Mutations in a minibinder designed against an NlpC/P60 domain-containing protein

The target was an NlpC/P60 domain-containing protein from Pseudonocardiaceae, and the sequence used may represent one domain of it. The site combined helix, strand and loop residues, offering both hydrophobic and charged side chains to a 67-residue minibinder. All structures and effects on binding described here were predicted by computation, and none was measured.

Target sequence: MSRAEILTRARSWLHPAVAYSSTGYHDNEFGSYRTDCSGYVAMAWALPGRPLDPSGGVDTLGLVRLSTAVTKADLRPGDALVDCFGIVPERHVTLFERWVDSSRTVYWGYEQAIGSGAVHRQIPYPYEQIRGLYLPCTRRNIVSFGHN

Starting binder sequence: MTEKERKELEKRLEENIEMLFIIPEYAPKYMKDAESKEDKEEKTKKIGRVFGRPKKRIVNILKKLKQ

Here is the predicted structure of the unmutated complex.
């Protein structure tokens, strides 16, 4: 799976925006996935959705298990920023697309979040509210043909 | 406690134990991003806080499971 494919999948939930629900599912050409932060990234990363995974996608700990650590400097399009360390309501994950500018303080990212639903927006690095530690993660077995 | 409550506590216990293994694995990469002595100090404190939280949760969960 390529990084461009990850971003194509992420965009498929934006128009119309898929509303956030930790118990809901969204079905499209890419499959059936839970409509919370980690379900969205599981969908974008093409990890198992329903029916193979009845929960509709791995949680944030599962995303970390299926990834490798990278540095902030090595973040590439389709990588994730994962905070798996809090109690369940405090956990979150976003997809990284690109830096807004060379200061690397704000990035264009995709996320599925309470309030907005699925959205493509500018996000302060690593996130607006930091209770835990956001881990930069690359999906395992990703195919890197180019730099985007 | 109910069986559902016990299973939830056991799930949370497993999650917090896993967090303790994740933190040391990622810490070197996190520290490589430090841009100054002050940033390095702040990142070190952050790792300490995040590592301490799963430890506290494990202790509390084990106390509840013993009742």
């Amino acid at each position: 799976m390529s990084r461009a494919e990850i971003l194509t999948r992420a965009r498929s939930w934006l128009h119309p925006a898929v509303a956030y629900s930790s118990t809901g599912y969204h079905d499209n050409e890419f499959g059936s996935y839970r409509t919370d932060c980690s379900g969205y990234v599981a969908m974008a990363w093409a990890l198992p959705g329903r029916p193979l995974d009845p929960s509709g996608g791995v949680d944030t700990l599962g995303l970390v298990r299926l990834s490798t650590a990278v540095t902030k400097a090595d973040l590439r399009p389709g990588d994730a920023l994962v905070d798996c360390f809090g109690i369940v309501p405090e956990r979150h994950v976003t997809l990284f697309e690109r830096w807004v500018d060379s200061s690397r303080t704000v990035y264009w990212g995709y996320e599925q979040a309470i309030g907005s639903g699925a959205v493509h927006r500018q996000i302060p690095y690593p996130y607006e509210q930091i209770r835990g530690l956001y881990l930069p993660c690359t999906r395992r077995n990703i195919v890197s043909f180019g730099h985007n | 406690m109910t069986e559902k409550e016990r299973k939830e506590l056991e799930k949370r216990l497993e999650e917090n134990i896993e967090m303790l293994f994740i933190i040391p694995e990622y810490a070197p990469k996190y520290m490589k991003d430090a841009e100054s002595k002050e940033d390095k100090e702040e990142k070190t404190k952050k790792i300490g806080r995040v590592f301490g939280r799963p430890k506290k949760r494990i202790v509390n969960i084990l106390k509840k499971l013993k009742q």

In the starting model, binder helix 1 made most of the contacts. At one end, its Glu15 and Glu18 formed salt bridges with target Arg91 and Arg65, respectively. Binder Met19, Ile22 and Ile23 gathered around target Phe85, with Met19 also reaching target Leu61 and Ile22 reaching target Val64. Farther along, binder Tyr26, Lys29, Lys32 and Asp33 covered the target stretch from Ala69 to Lys72, while Tyr30 rested on target Leu133. Helix 2 met the target loops through binder Lys46, Val50, Arg53 and Arg57.

Each step mutated the parent, meaning the best design up to that point, and was compared with it. Mutations always refer to the binder.

In step 1, V50T left predicted binding essentially unchanged. Val50, on binder helix 2, had lain against target Phe85 and Leu133, and threonine kept both contacts. The two side chains have nearly the same branched shape, with a hydroxyl replacing one methyl, which probably explains the tolerance. Binder Lys46 gained a hydrogen bond to the backbone of target Ile130, but the starting design remained the parent.

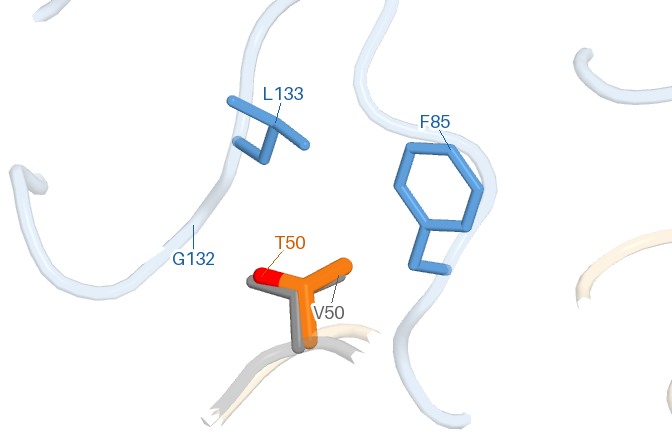
V50T beside target Phe85, Gly132 and Leu133, with the old side chain in gray, the new one in orange and target residues in blue. Throughout, dashed lines are the polar contacts of just the one model drawn; only those that persist from model to model count as bonds in the text.

Step 2 combined E18K and R53N, and computed binding went down sharply. On helix 1, Lys18 still touched target Arg65, but the salt bridge gave way to a close pair of positive charges. On helix 2, Asn53 lost the hydrogen bond that arginine had made to the backbone of target Arg131. Binder Ile22 and Lys46 also lost their packing on target Phe85 and Leu133, respectively, although binder Tyr26 and Lys46 gained hydrogen bonds. Charge repulsion was a plausible cause, but the mutations were not separated here, and both were discarded.

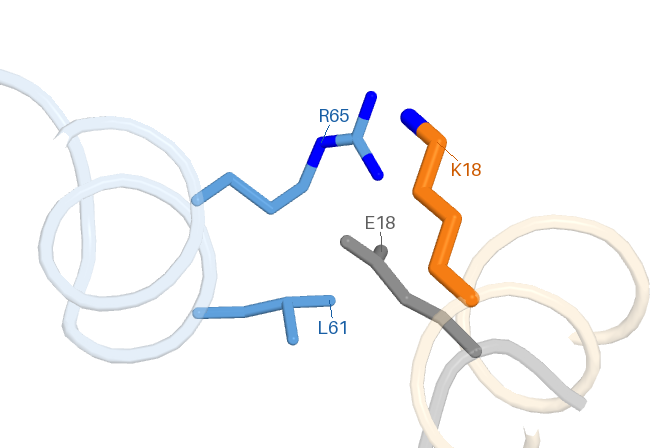
E18K with target Leu61 and Arg65.

Y26F, in step 3, was neither favored nor disfavored by the calculation. Tyr26 of helix 1 had occupied a largely nonpolar patch formed by target Val64, Ala69, Leu135 and Cys137. Phenylalanine covered the same patch and added target Thr68, while binder Glu18 lost its packing against target Arg65. The ring therefore seemed to matter more than the hydroxyl. The parent kept tyrosine.

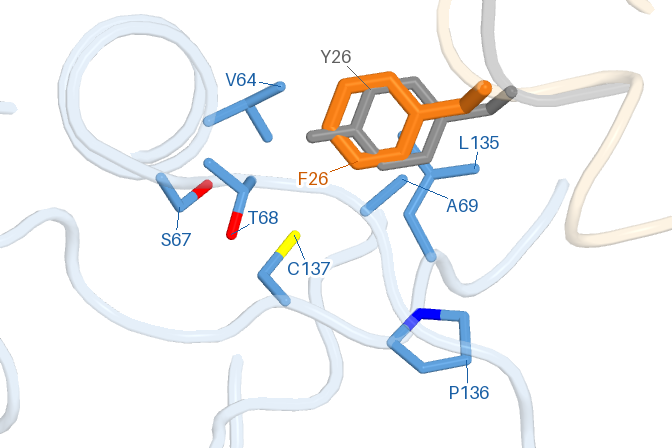
Y26F among target Val64, Thr68, Ala69, Leu135 and Cys137.

Step 4 introduced R53Q alone, with little change in predicted binding. Glutamine made no lasting contact with the target, so the hydrogen bond to the backbone of target Arg131 disappeared. That bond was evidently dispensable, which suggested that its loss had not been the main problem in step 2. The mutation was not carried forward.

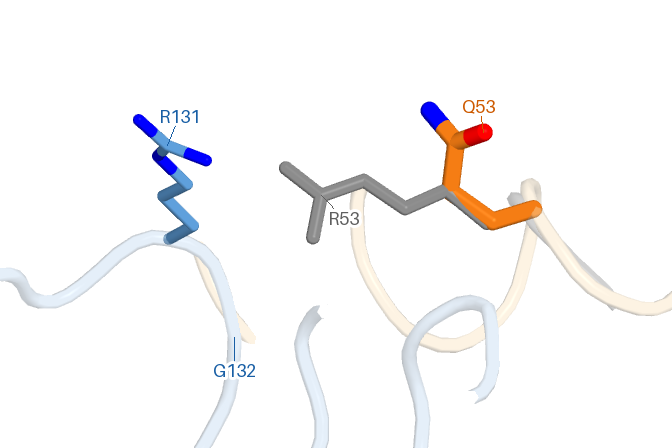
R53Q near target Arg131 and Gly132.

The design from step 5, carrying I23A and D33E on helix 1, was expected to be a much weaker binder. Ala23 no longer reached target Phe85, although binder Phe51 now touched that ring. Glu33 preserved the contact and backbone hydrogen bond with target Lys72, but both it and binder Lys32 lost touch with target Thr71. The salt bridge from binder Glu15 to target Arg91 also broke. Shortening a hydrophobic side chain and lengthening an acidic one may each have disturbed the fit, and their shares could not be assigned. Neither was kept.

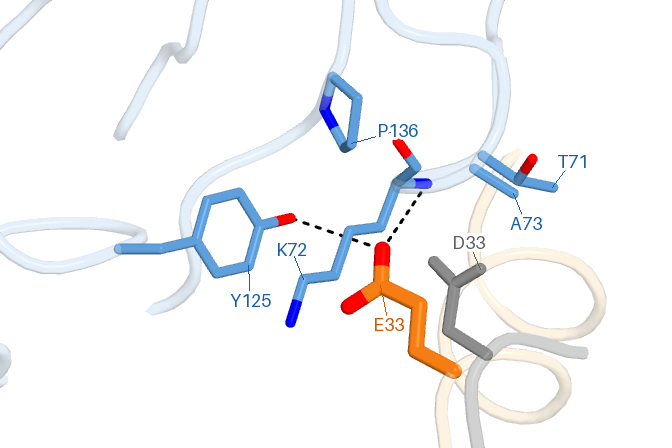
D33E with target Thr71, Lys72 and Ala73.

In step 6, K32I was predicted to impair binding and was rejected. Lysine and isoleucine at this helix 1 position both lay against target Thr71, so the contacts did not explain the result. A flexible, charged side chain may simply suit this polar spot better than a branched hydrophobic one.

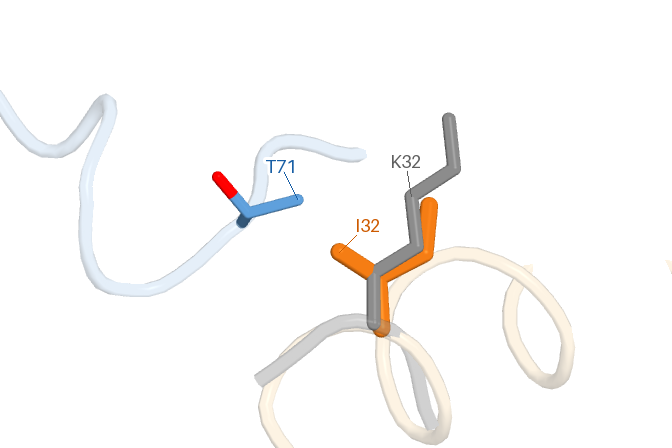
K32I next to target Thr71.

With R57N in step 7, predicted binding was reduced. Arg57 had extended from helix 2 to hydrogen bond with the backbone of target Phe85 and lie against target Gly86. The shorter asparagine did neither, and the salt bridge between binder Glu15 and target Arg91 was lost as well. Arginine's reach and hydrogen bond donors appeared well suited to this loop, and it stayed in the parent.

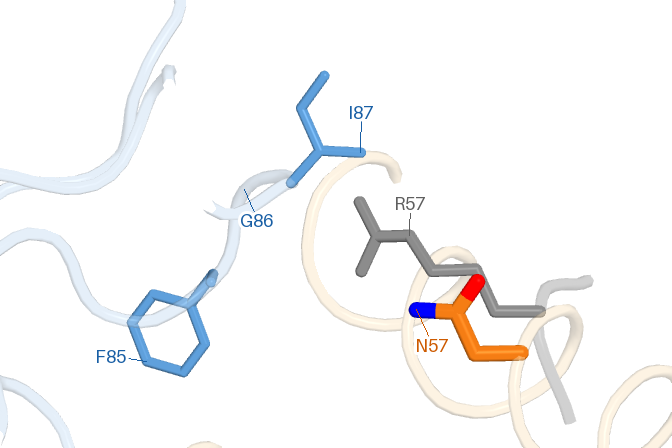
R57N beside the target loop containing Phe85, Gly86 and Ile87.

Step 8 tested Y30K, which was strongly disfavored by the calculation. Tyr30 on helix 1 had rested against target Leu133, whereas the lysine variant could not be placed on the target with confidence, leaving its contacts unknown. Replacing a broad aromatic surface with a flexible, charged chain may have removed support needed by the wider interface. Tyrosine was retained.

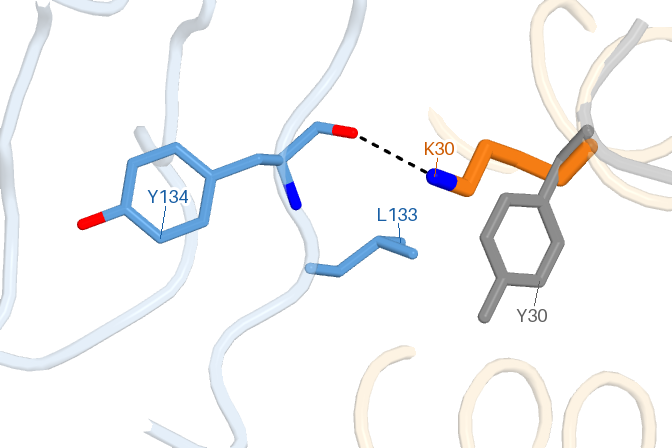
Y30K near target Leu133 and Tyr134.

Step 9 paired K29T with R53G, and predicted binding was improved. Thr29 on helix 1 kept lysine's packing against target Ala69, Val70 and Thr71, but gave up the hydrogen bond to the Ala69 backbone. Gly53 made no persistent target contact, losing the bond to target Arg131 that step 4 had suggested was dispensable. Meanwhile, binder Tyr26 gained a hydrogen bond to the backbone of target Val64. The smaller residues may have let the helices settle differently, although neither mutation could be credited alone. This double mutant became the parent.

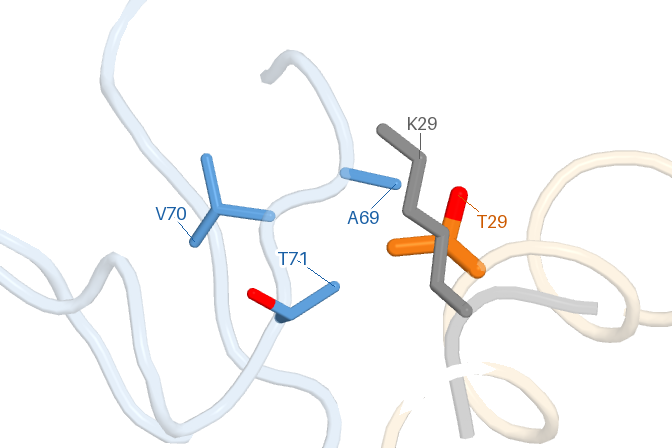
K29T against target Ala69, Val70 and Thr71.

Computed binding went down in step 10, which introduced E15Y and E18P into helix 1. Tyr15 still touched target Leu61, escaped the like charge of target Asp59, and formed hydrogen bonds to target Thr60, Arg91 and the Cys84 backbone. Pro18 maintained contact with target Leu61 and Arg65. However, both salt bridges were gone, and binder Ile22 lost target Phe85. The new hydrogen bonds apparently could not offset these losses, and proline, which lacks a backbone amide hydrogen, may also have strained the helix. The pair was discarded.

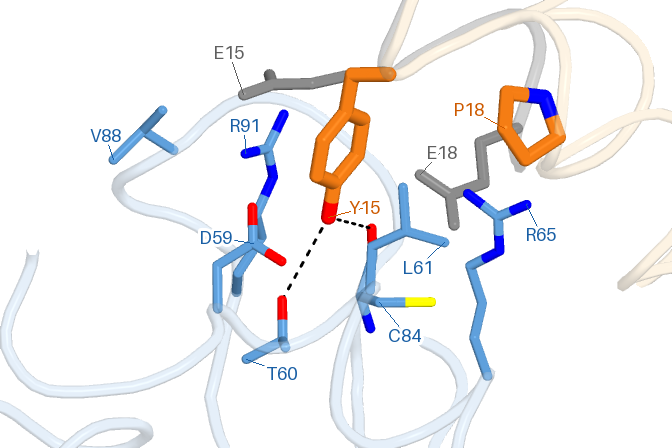
E15Y and E18P with target Asp59, Thr60, Leu61, Arg65, Cys84 and Arg91.

In step 11, E18K together with I23F gave a design expected to be a weaker binder than the parent. Lys18 again placed a positive charge near target Arg65, forfeiting the salt bridge and the packing on target Leu61 and Arg65. Phe23 touched target Phe85, as isoleucine had. Every replacement of binder Glu18 had thus accompanied lower predicted binding, consistent with a preference for an acid there, though a second mutation was always present. The parent was left as it was.

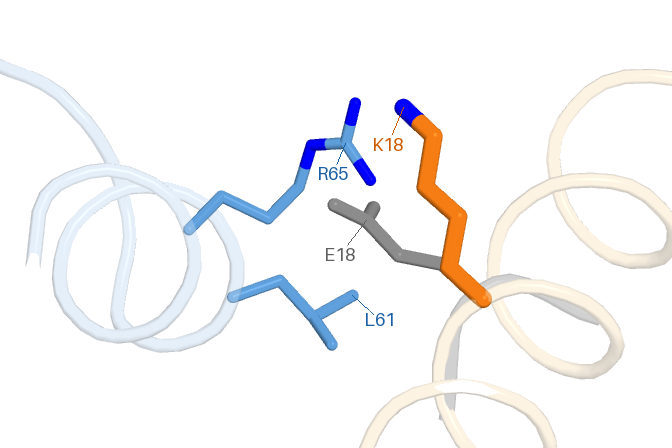
E18K near target Leu61 and Arg65.

Step 12 made the single mutation E14A, and predicted binding was effectively unchanged. Although this helix 1 position adjoins binder Glu15, neither glutamate nor alanine engaged the target consistently. The position appeared to lie outside the interface, and the mutation was not adopted.

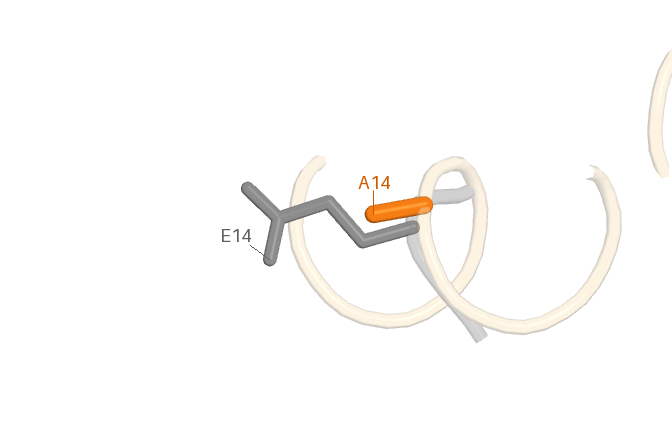
E14A, with no target residue close enough to be drawn.

I22K and V50F, combined in step 13, were predicted to impair binding severely. Lys22 kept contact with target Val64 but lost target Phe85, bringing a charge into a hydrophobic cluster. The bulkier Phe50 still touched target Phe85 and Leu133 and also reached target Gly132. Elsewhere, binder Glu15 lost its salt bridge, binder Tyr26 lost its hydrogen bond, and binder Arg57 came close to the like charge of target Arg91. The added charge, the added bulk or both may have displaced the helices. Neither mutation was retained.

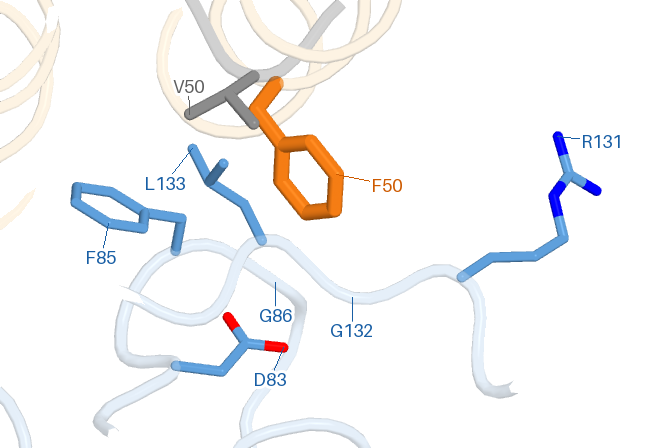
V50F among target Phe85, Gly132 and Leu133.

Step 14 returned to V50T, now alongside Thr29 and Gly53, and computed binding went up. Threonine again preserved the contacts with target Phe85 and Leu133. Binder Arg57 gained packing against target Ile87, while binder Glu18 lost contact with target Leu61. These small shifts did not clearly account for the gain. Because the same mutation had been neutral in step 1, its benefit seemed to depend on the surrounding sequence, perhaps on Gly53 about one helical turn away. This variant became the parent.

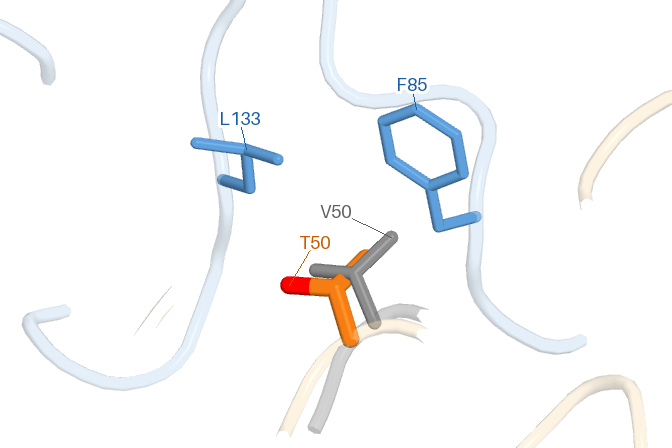
V50T with target Phe85 and Leu133.

In step 15, E25A with Y26F produced no appreciable change in computed binding. Binder position 25 had no regular target contact before or after. Phe26 lost the hydrogen bond to the backbone of target Val64 and the contact with target Thr68, yet remained on target Val64, Ala69, Leu135 and Cys137. As in step 3, the aromatic ring appeared sufficient. The parent was not replaced.

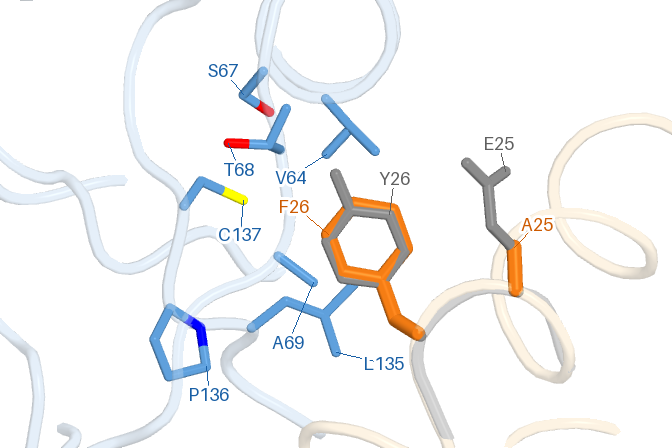
Y26F and E25A, shown with target Val64, Thr68, Ala69, Leu135 and Cys137.

Step 16 combined Y26F with E41K, and predicted binding again stayed about level. Phe26 kept all of tyrosine's packing, including target Thr68, and lost only the hydrogen bond. Position 41 on binder helix 2 stayed clear of the interface with either charge, which probably explains why the reversal was tolerated. Neither mutation was carried forward.

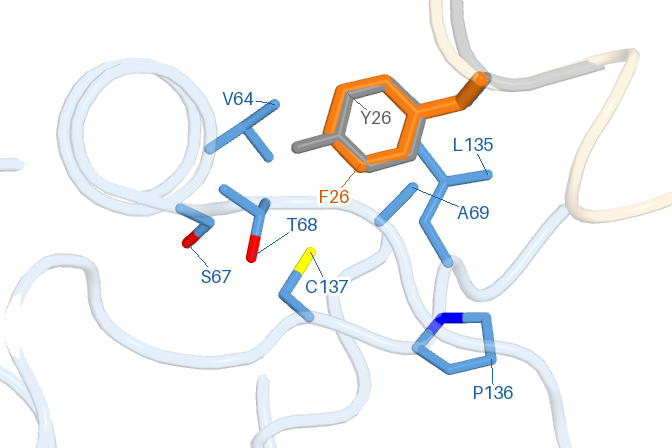
Y26F with target Val64, Thr68, Ala69, Leu135 and Cys137.

The best design overall was that of step 14, containing K29T, V50T and R53G. It was expected to be a much stronger binder than the starting design, and its interface was modelled with confidence.

Final binder sequence: MTEKERKELEKRLEENIEMLFIIPEYAPTYMKDAESKEDKEEKTKKIGRTFGGPKKRIVNILKKLKQ

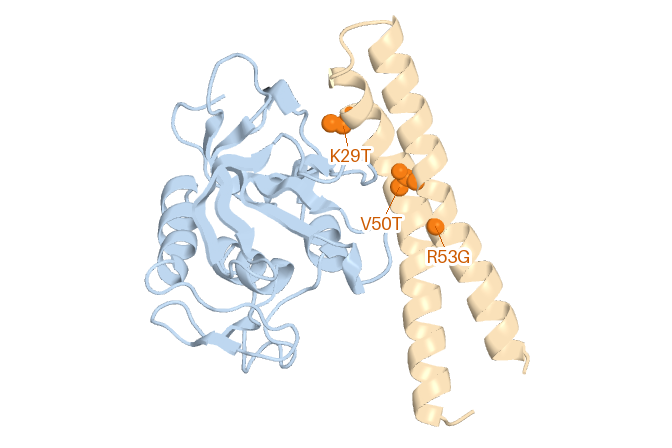
The whole final complex, with the target in pale blue, the binder in pale orange and side chains that differ from the start as orange spheres.

Taken together, the predictions favored a hydrophobic core supported by polar contacts at its edges. In the preferred design, binder Met19, Ile22 and Ile23 surrounded target Phe85, and Tyr30 covered target Leu133. Binder position 26 accepted either tyrosine or phenylalanine against target Val64, Ala69, Leu135 and Cys137. Position 50 suited a small branched residue, with threonine preferred once Thr29 and Gly53 were present. At the edges, the calculation favored glutamates at binder positions 15 and 18 facing target Arg91 and Arg65, lysine at 32 beside target Thr71, and arginine at 57 reaching the target Phe85 loop. Binder positions 14, 25 and 41 tolerated change, and position 53 needed no target contact.

The clearest changes to avoid, according to the predictions, were Y30K, K32I and R57N, each disfavored on its own. Lysine at binder position 18 or 22, proline at 18, tyrosine at 15, alanine or phenylalanine at 23, glutamate at 33 and phenylalanine at 50 also warranted caution, although each was seen only within a disfavored pair.